Recognition of a streptococcal putative quinol monooxygenase by a minibinder

An arginine projected from a beta strand of the target, a putative quinol monooxygenase from Streptococcus, placing a positive charge beside a surface rich in leucines and aromatic rings. A 70-residue minibinder was modeled against this site, and each mutant was compared with the best design so far, called the reference. All structures and effects came from computation, and none was measured experimentally.

Target sequence: MVSEHFGQFAAFTKDSFSERLVHTLVPEVTVEKAEQKAFPDASGLHLRLARVRVAQENAAAFKAIVAEEMATSVEVEAGVLALLAGRDSEDLSQWYFFEVYADESAYEKHCQSPHFKKYIEQSADLVLEKTLQVLTGETWFLQRSSFNSPPTLFSSQR

Starting binder sequence: MPKELIILVKVSKDEPVALAKFDKDDKKFSKILKEIFEKAEEIVKEEKLKKANIFVVKGGEWKLYTIKRN

In silico complex, binder last:
């Protein structure tokens, strides 16, 4: 598998930074709470990014495991708002998980859940690498409170 | 007709991460995305972080942008 031939030089460069890189992802699993439940007060939301490497030939087996876990999580945990899983189109062994929780406590409860532990057990032999981003510090958010209320420099004051 | 756009953005200090979801035909996509990039770059520069990640869903297209500080 030669993933280095797929857009390794697809860089999006800005003058004041050295580099912007872009990865087009292949969507695999998306589970979100009903729309009215997906628009909570943005203050306090807890966002996580996880990177998991799974050999490309095991993608279907891994997908089945995570799809069940993600669906269960959104269904039974009030604080799990959205879970999205995708793969790098230029490296089909590299999975990304984007996770939205109501708060940090919701994330902590999720990690102790039976369905999360089942996912850990079922995927143990498929996961080659796992990197969890530790999120600390300041929250900056951009939220549309209605479909026609754009954020602007004065949105937080208006 | 698209009725709503969901944009959820959270940026952490250590490795800022934004998640932004746009309708396929959102007329403000470029402006909002530019604002997200500018804020992420500001935080990375001011806090001397290594990078920021911006996950964007627009219609059925998913993109992950990584901004790296030199």
């Amino acid at each position: 598998m030669v993933s280095e031939h797929f857009g390794q030089f697809a860089a999006f460069t800005k003058d004041s930074f050295s580099e912007r890189l872009v990865h087009t992802l292949v969507p695999e699993v998306t589970v979100e709470k009903a729309e009215q439940k997906a628009f909570p007060d943005a203050s306090g939301l807890h966002l996580r990014l996880a990177r998991v490497r799974v050999a490309q030939e095991n993608a279907a087996a891994f997908k089945a495991i995570v799809a069940e876990e993600m669906a269960t999580s959104v269904e039974v945990e009030a604080g799990v708002l959205a879970l999205l899983a995708g793969r790098d189109s230029e490296d089909l062994s590299q999975w990304y998980f984007f996770e939205v929780y109501a708060d940090e406590s919701a994330y902590e409860k999720h990690c102790q859940s039976p369905h999360f532990k089942k996912y850990i057990e079922q995927s143990a032999d498929l996961v080659l690498e796992k990197t969890l981003q530790v999120l600390t510090g300041e929250t900056w958010f951009l939220q549309r409170s209605s479909f026609n209320s754009p954020p602007t420099l004065f949105s937080s004051q208006r | 007709m698209p009725k709503e756009l969901i944009i959820l953005v959270k940026v952490s200090k250590d490795e800022p991460v934004a998640l932004a979801k746009f309708d396929k035909d959102d007329k403000k996509f470029s402006k909002i995305l530019k604002e997200i990039f500018e804020k992420a770059e500001e935080i990375v520069k001011e806090e001397k972080l290594k990078k920021a990640n911006i996950f964007v869903v627009k219609g059925g297209e998913w993109k992950l942008y990584t901004i790296k500080r030199n």

In the starting model, the binder's fourth strand paired with the target backbone from Glu19 to Leu25. Binder Phe55, Trp62 and Leu64 gathered around target Leu25, while binder Glu15 and Asn53 met the arginine, target Arg51.

The first mutant, K28L/N70Q, altered two binder loops. Lys28 had grazed target Asn148 and Pro150, and the terminal Asn70 had grazed target Ser18. Relative to the reference, predicted binding was essentially unchanged. Leu28 brushed target Arg144, while Gln70 lay against target Phe17 and Ser18 and made a backbone hydrogen bond with the former. Contacts at a potentially mobile chain end may be worth little, and the pair was not kept.

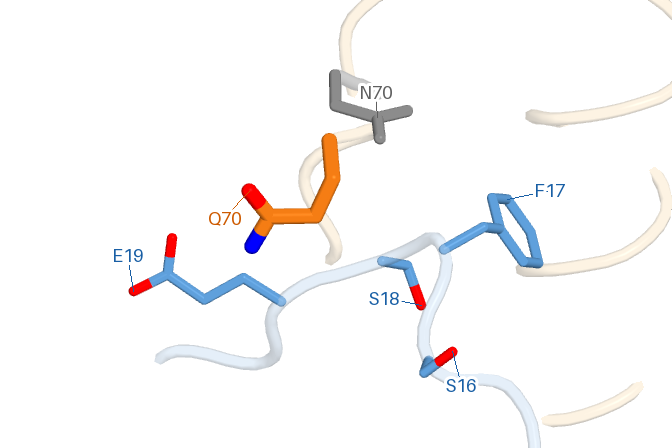
N70Q beside target Phe17 and Ser18, with the old side chain in gray, the new one in orange and target residues in blue. Dashes in these pictures mark polar contacts in a single prediction; the text counts only contacts that most of the models share.

F55Y added a hydroxyl to a ring on the binder's third strand that rested against target Leu25, Leu84 and Phe98. There was reason to expect much weaker binding. The mutant could not be placed reliably, so its contacts were unknown. A hydroxyl buried among nonpolar groups gives up water without gaining a partner, which may explain so large an effect from one oxygen.

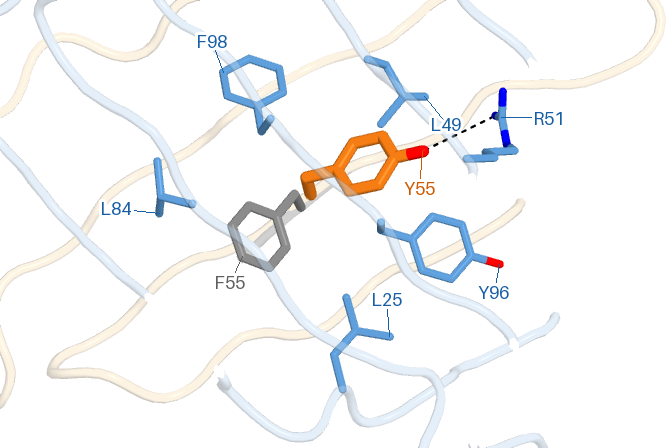
F55Y among target Leu25, Leu84, Tyr96 and Phe98.

I67V shortened a fourth-strand residue in slight contact with target Glu19 and Arg20. Introducing it was predicted to leave binding intact. Valine skimmed the same residues and target Ser18, suggesting that the missing carbon had contributed little. The reference was retained.

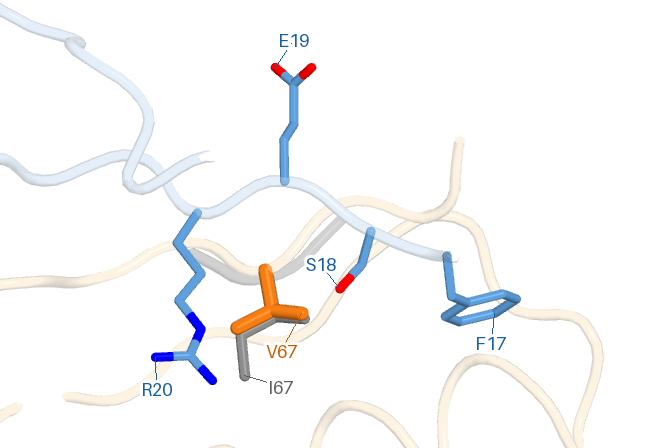
I67V beside target Ser18, Glu19 and Arg20.

L64I moved the branch point of a fourth-strand side chain seated against target Leu25, Tyr96 and Phe98, where the binder backbone bonded to target His23. The modeled complex suggested looser binding. Isoleucine kept those contacts, but binder Asn53 lost its hydrogen bond to target Arg51, and binder Lys51 no longer lay near that like charge. The local contacts did not explain the decline, although branching nearer the backbone may have disturbed the fit.

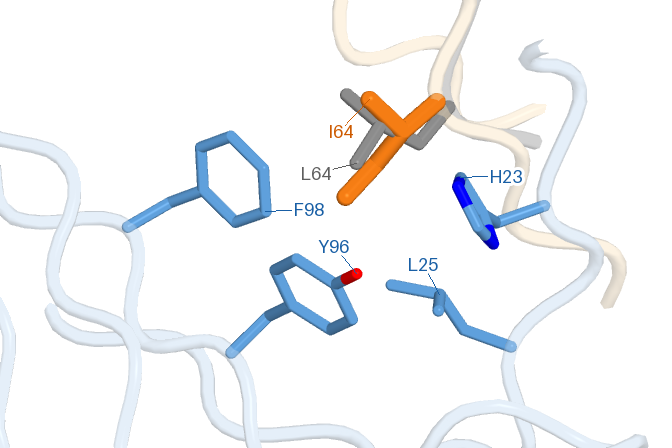
L64I with target His23, Leu25, Tyr96 and Phe98.

L64M replaced the same leucine, in the same hydrophobic cluster, with an unbranched chain. Predicted binding deteriorated against the reference. Methionine preserved the backbone bond and touched target His23 and Tyr96, but gave up Leu25 and Phe98, while other packing came and went elsewhere. Taken with the isoleucine result, this implied that the site selected for leucine's shape as well as its hydrophobicity.

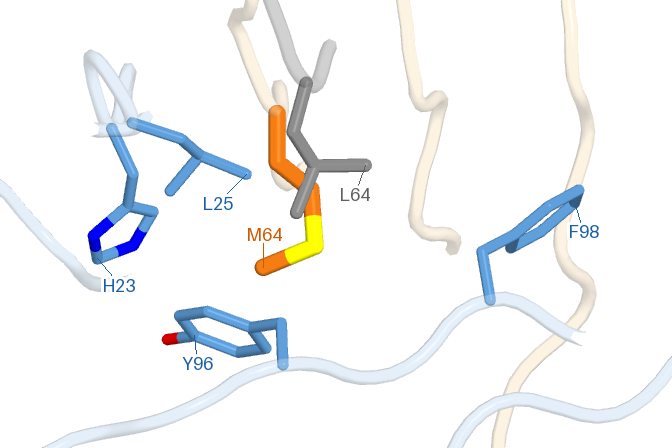
L64M with target His23, Leu25, Tyr96 and Phe98.

K39I/Y65S changed a helix lysine that lay against target Trp140 and a fourth-strand tyrosine that covered target Val22. Far weaker binding was to be expected, and no dependable arrangement of the complex emerged. Serine offers little nonpolar surface and favors a strand less than tyrosine does, but its effect could not be separated from that of K39I.

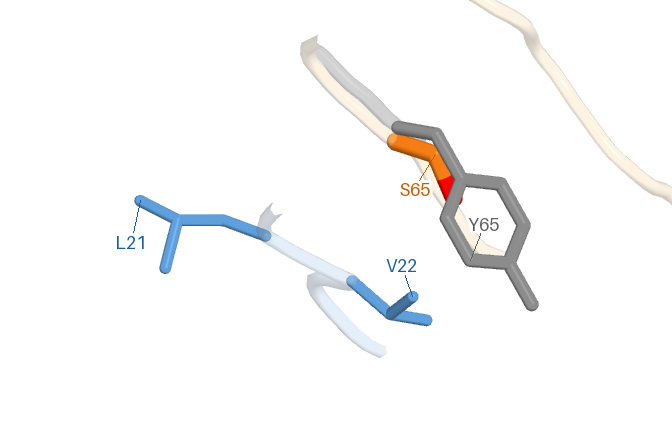
Y65S beside target Leu21 and Val22.

D14H replaced a binder loop aspartate that only just reached target Val134. The substitution was computed to leave binding about where it was. Histidine settled more fully against that valine, and binder Ser12 gained a backbone hydrogen bond with target Thr136. These additions apparently brought little net benefit, and the reference stood.

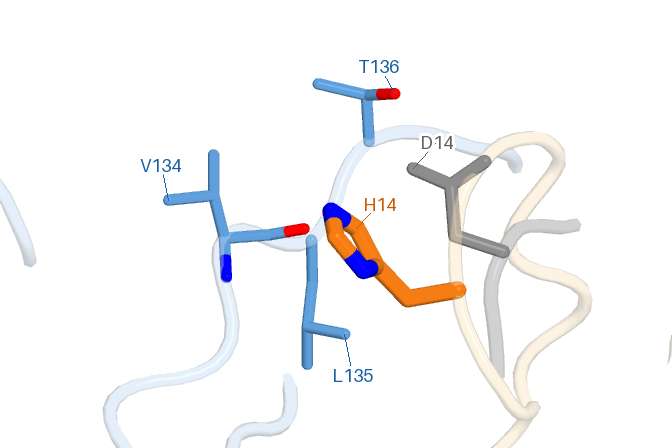
D14H near target Val134, Leu135 and Thr136.

E15I/K39E removed a loop glutamate that formed a salt bridge with target Arg51 and touched Gln133, and reversed the charge of the lysine on target Trp140. The model pointed to a looser complex. The binder shifted, Ile15 merely brushed target Leu135, and Glu39 found no lasting partner. Losing either the ion pair or the lysine's contact with the indole could have been responsible.

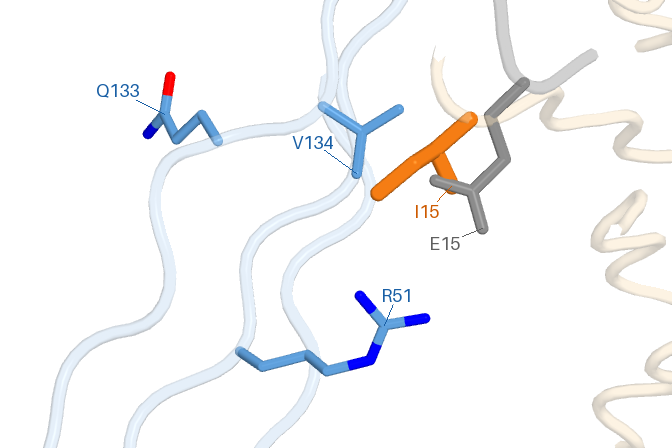
E15I near target Arg51, Gln133 and Val134.

I6S/Y65K put polar side chains in place of a first-strand isoleucine on target Phe39 and the tyrosine on target Val22. Predicted binding deteriorated sharply, and the binder's position became uncertain. Loss of nonpolar contact was a plausible cause. Both mutants lacking binder Tyr65 had now fared very poorly, which cast suspicion on that loss without isolating it.

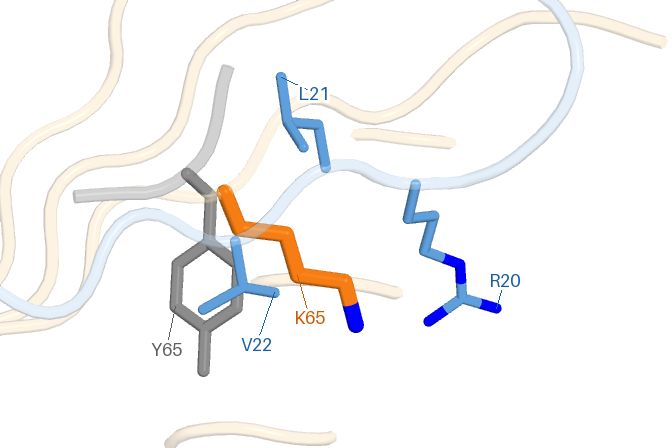
Y65K beside target Arg20, Leu21 and Val22.

V9W/I36V enlarged a first-strand valine lying on target Trp140 and trimmed a helix isoleucine with no consistent target contact. Binding was expected to be neither stronger nor weaker. Trp9 lay against target Leu47 and Thr139 instead, and the binder helix picked up contacts with target Phe6 and Phe9. One set of contacts seemed to have been traded for another of similar worth, and the pair was set aside.

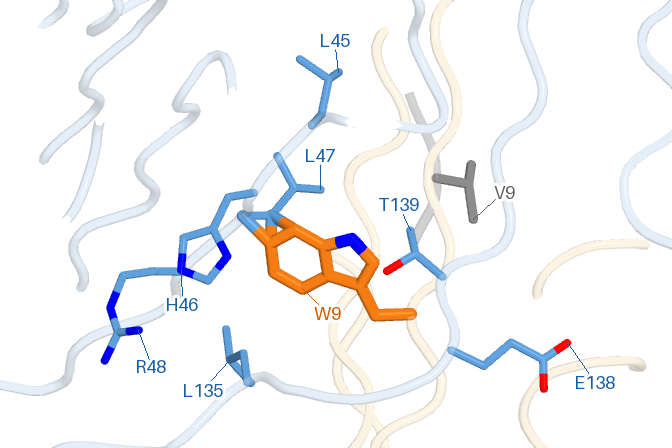
V9W near target Leu47 and Thr139, with the old binder superimposed on the new pose.

E15V changed only the binder glutamate that met target Arg51 and Gln133. Introducing it lowered predicted binding. Valine still touched Gln133 but could form no salt bridge, and the hydrogen bond from binder Asn53 to Arg51 also disappeared. The glutamate probably helped to organize a small polar network around the arginine.

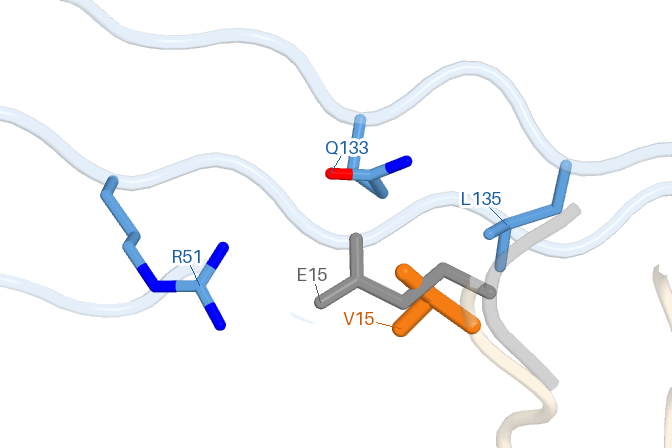
E15V near target Arg51, Gln133 and Leu135.

K68F replaced a fourth-strand lysine that leaned on target Leu21 and shared a backbone hydrogen bond with target Glu19. The modeled complex suggested no appreciable change in binding. Phenylalanine kept the leucine contact, but the backbone bond was lost, as was the contact of binder Phe37 with target Arg20. The ring may have offset those losses, and the lysine was retained.

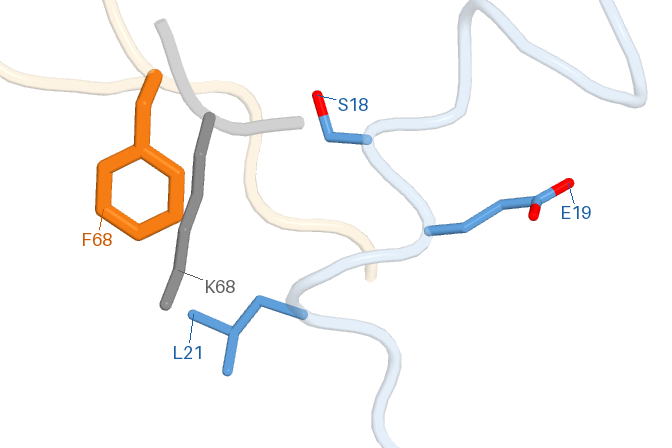
K68F beside target Ser18, Glu19 and Leu21.

E38S removed a charge from a binder helix position with no regular partner on the target. Predicted binding stayed level with the reference. Serine was equally unengaged, which probably explained the tolerance, although binder Ser12 gained a backbone bond to target Thr136. The substitution was not adopted.

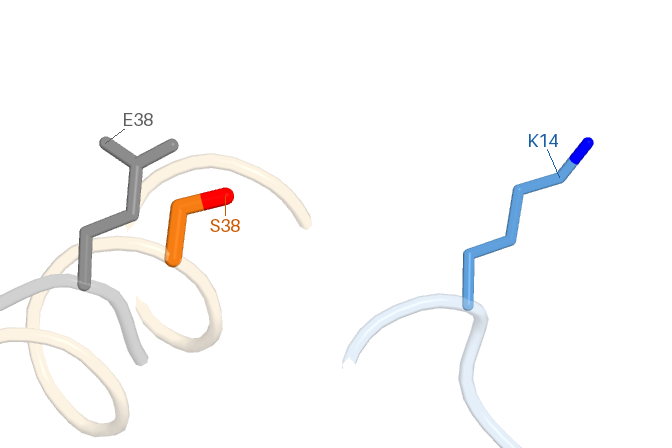
E38S shown with target Lys14.

L64P returned to the binder leucine that paired with target His23 and sat against Leu25, Tyr96 and Phe98. There were grounds to expect a severe loss of binding, and modeling gave no trustworthy placement. Proline lacks an amide hydrogen and restricts the backbone, so it probably disrupted strand pairing as well as side-chain fit.

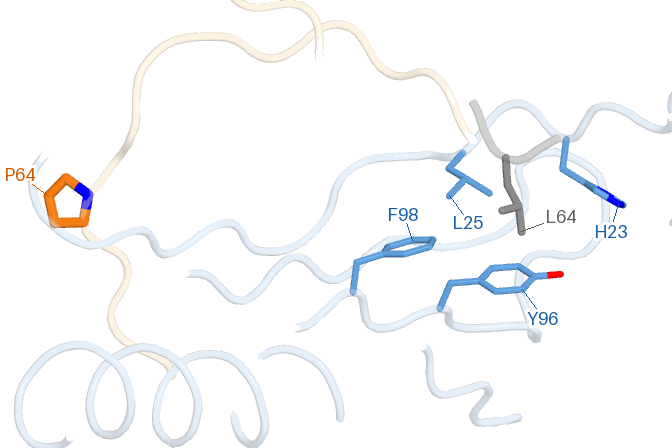
L64P superimposed on the earlier design's pose, with target His23, Leu25, Tyr96 and Phe98.

I7L/T66E altered a first-strand isoleucine that skimmed target Leu142 and Gln143, and a fourth-strand threonine that bonded to target Leu21 through the backbone. Introducing the pair raised predicted binding, and this mutant became the reference. Leu7 rested on Leu142. Glu66 kept the backbone bond, lay against target His23 and formed a salt bridge with target Arg51, while binder Leu64 also gained packing against the histidine. Another carboxylate plausibly suited an arginine that had binder Lys51 close by, but the leucine may have contributed too, and neither substitution was tested alone.

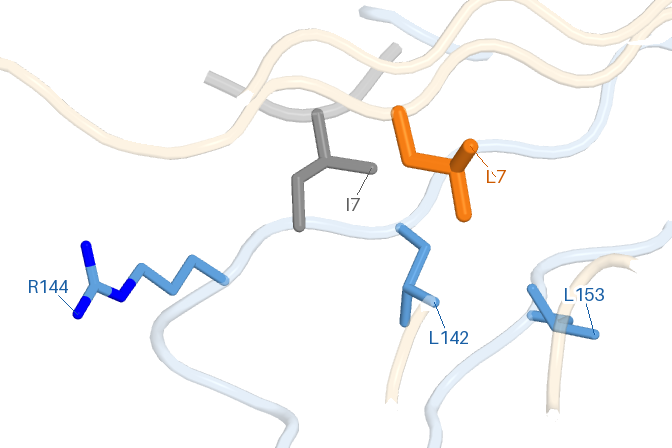
I7L near target Leu142, Arg144 and Leu153.

E15P, made in the new reference, replaced the glutamate that bridged to target Arg51 and now met Gln133 through both packing and a backbone hydrogen bond. The model indicated looser binding. Proline retained only the packing against Gln133. Its rigidity may have mattered, but loss of the salt bridge was common to every replacement at this position and offered the simpler explanation.

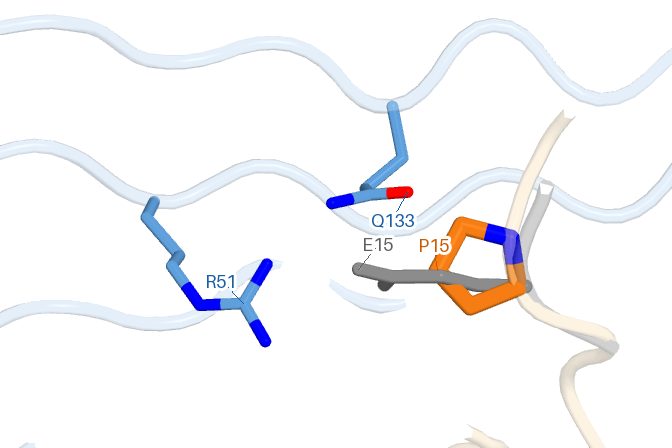
E15P beside target Arg51 and Gln133.

L7Y/F29P exchanged the leucine on target Leu142 and a helix phenylalanine without persistent target contact. Computed binding remained much the same. Tyr7 reached target Ala42 and Leu45 and hydrogen-bonded to the alanine's backbone, while binder Leu19 lost contact with target Leu47. Gains and losses may have balanced. Pro29 stayed clear of the target and was perhaps tolerated because it lay at the start of the helix. Neither substitution was carried forward.

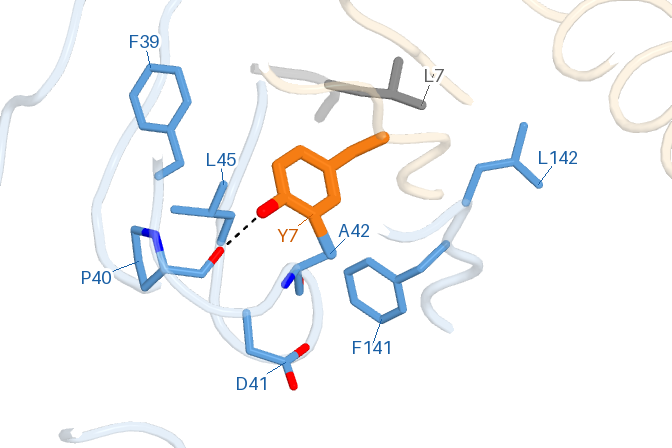
L7Y near target Ala42, Leu45 and Leu142, with the old binder superimposed on the new pose.

L33G/K34P lay farther into the binder helix, where Leu33 grazed target Phe9 and Lys34 had no stable partner. Weaker binding was expected for this mutant. Neither new residue engaged the target, and the binder shifted, losing the links from its Glu15 and Asn53 to target Arg51 and from its Lys39 to target Trp140. Glycine and proline both destabilize helix interiors, so a distortion may have spread to distant contacts.

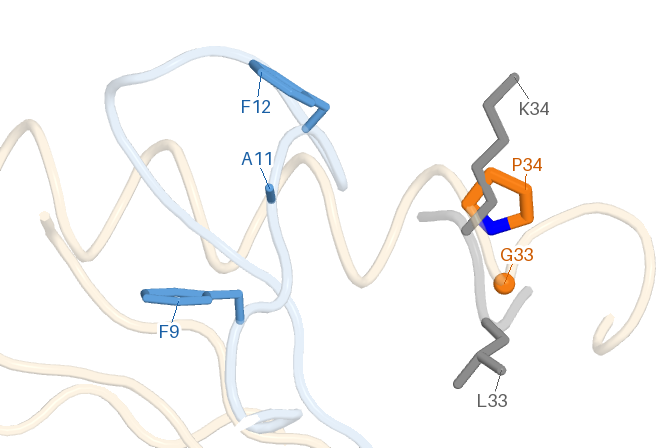
L33G/K34P shown with target Phe9, Ala11 and Phe12.

K34E reversed the charge of that same unpartnered lysine. Introducing it was predicted to raise binding, and the mutant became the reference. Glu34 formed a salt bridge with target Arg20, and binder Glu66 gained a hydrogen bond to target His23. Unlike proline, glutamate is well suited to a helix, and it probably helped by presenting a complementary charge to the arginine.

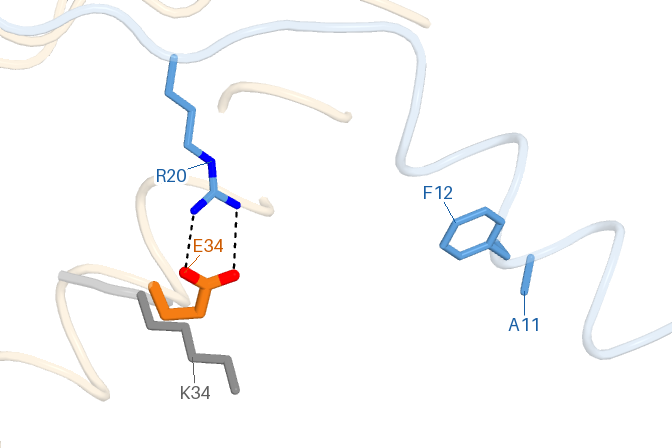
K34E shown with target Ala11, Phe12 and Arg20.

The best design overall was therefore I7L/K34E/T66E. Its interface was modeled with confidence, and its predicted binding was far better than that of the starting binder.

Final binder sequence: MPKELILLVKVSKDEPVALAKFDKDDKKFSKILEEIFEKAEEIVKEEKLKKANIFVVKGGEWKLYEIKRN

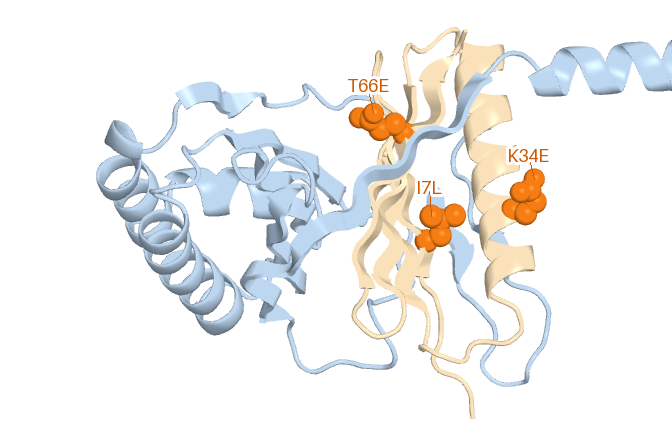
The whole final complex, with the target in pale blue, the binder in pale orange and the side chains that differ from the start as orange spheres.

The predictions favored a binder that paired a strand with target Glu19 to Leu25 and fitted closely to the adjoining hydrophobic surface. That fit called for phenylalanine at binder position 55 and leucine at 64, where even conservative substitutions were costly. Binder Trp62 shared this surface but was never varied, and the case for keeping Tyr65 over target Val22 rested on double mutants. Around this core, the models preferred glutamates facing the target's arginines, at binder position 15 for Arg51 and 34 for Arg20. A further glutamate at 66, also facing Arg51, was favored together with leucine at 7 against target Leu142.

Binder positions 14, 38, 67 and 68 accepted the substitutions tried without predicted gain. The changes the models disfavored were a hydroxyl on the ring at 55, a differently shaped side chain at 64, loss of the carboxylate at 15, proline in the pairing strand, and glycine with proline in the interior of the helix.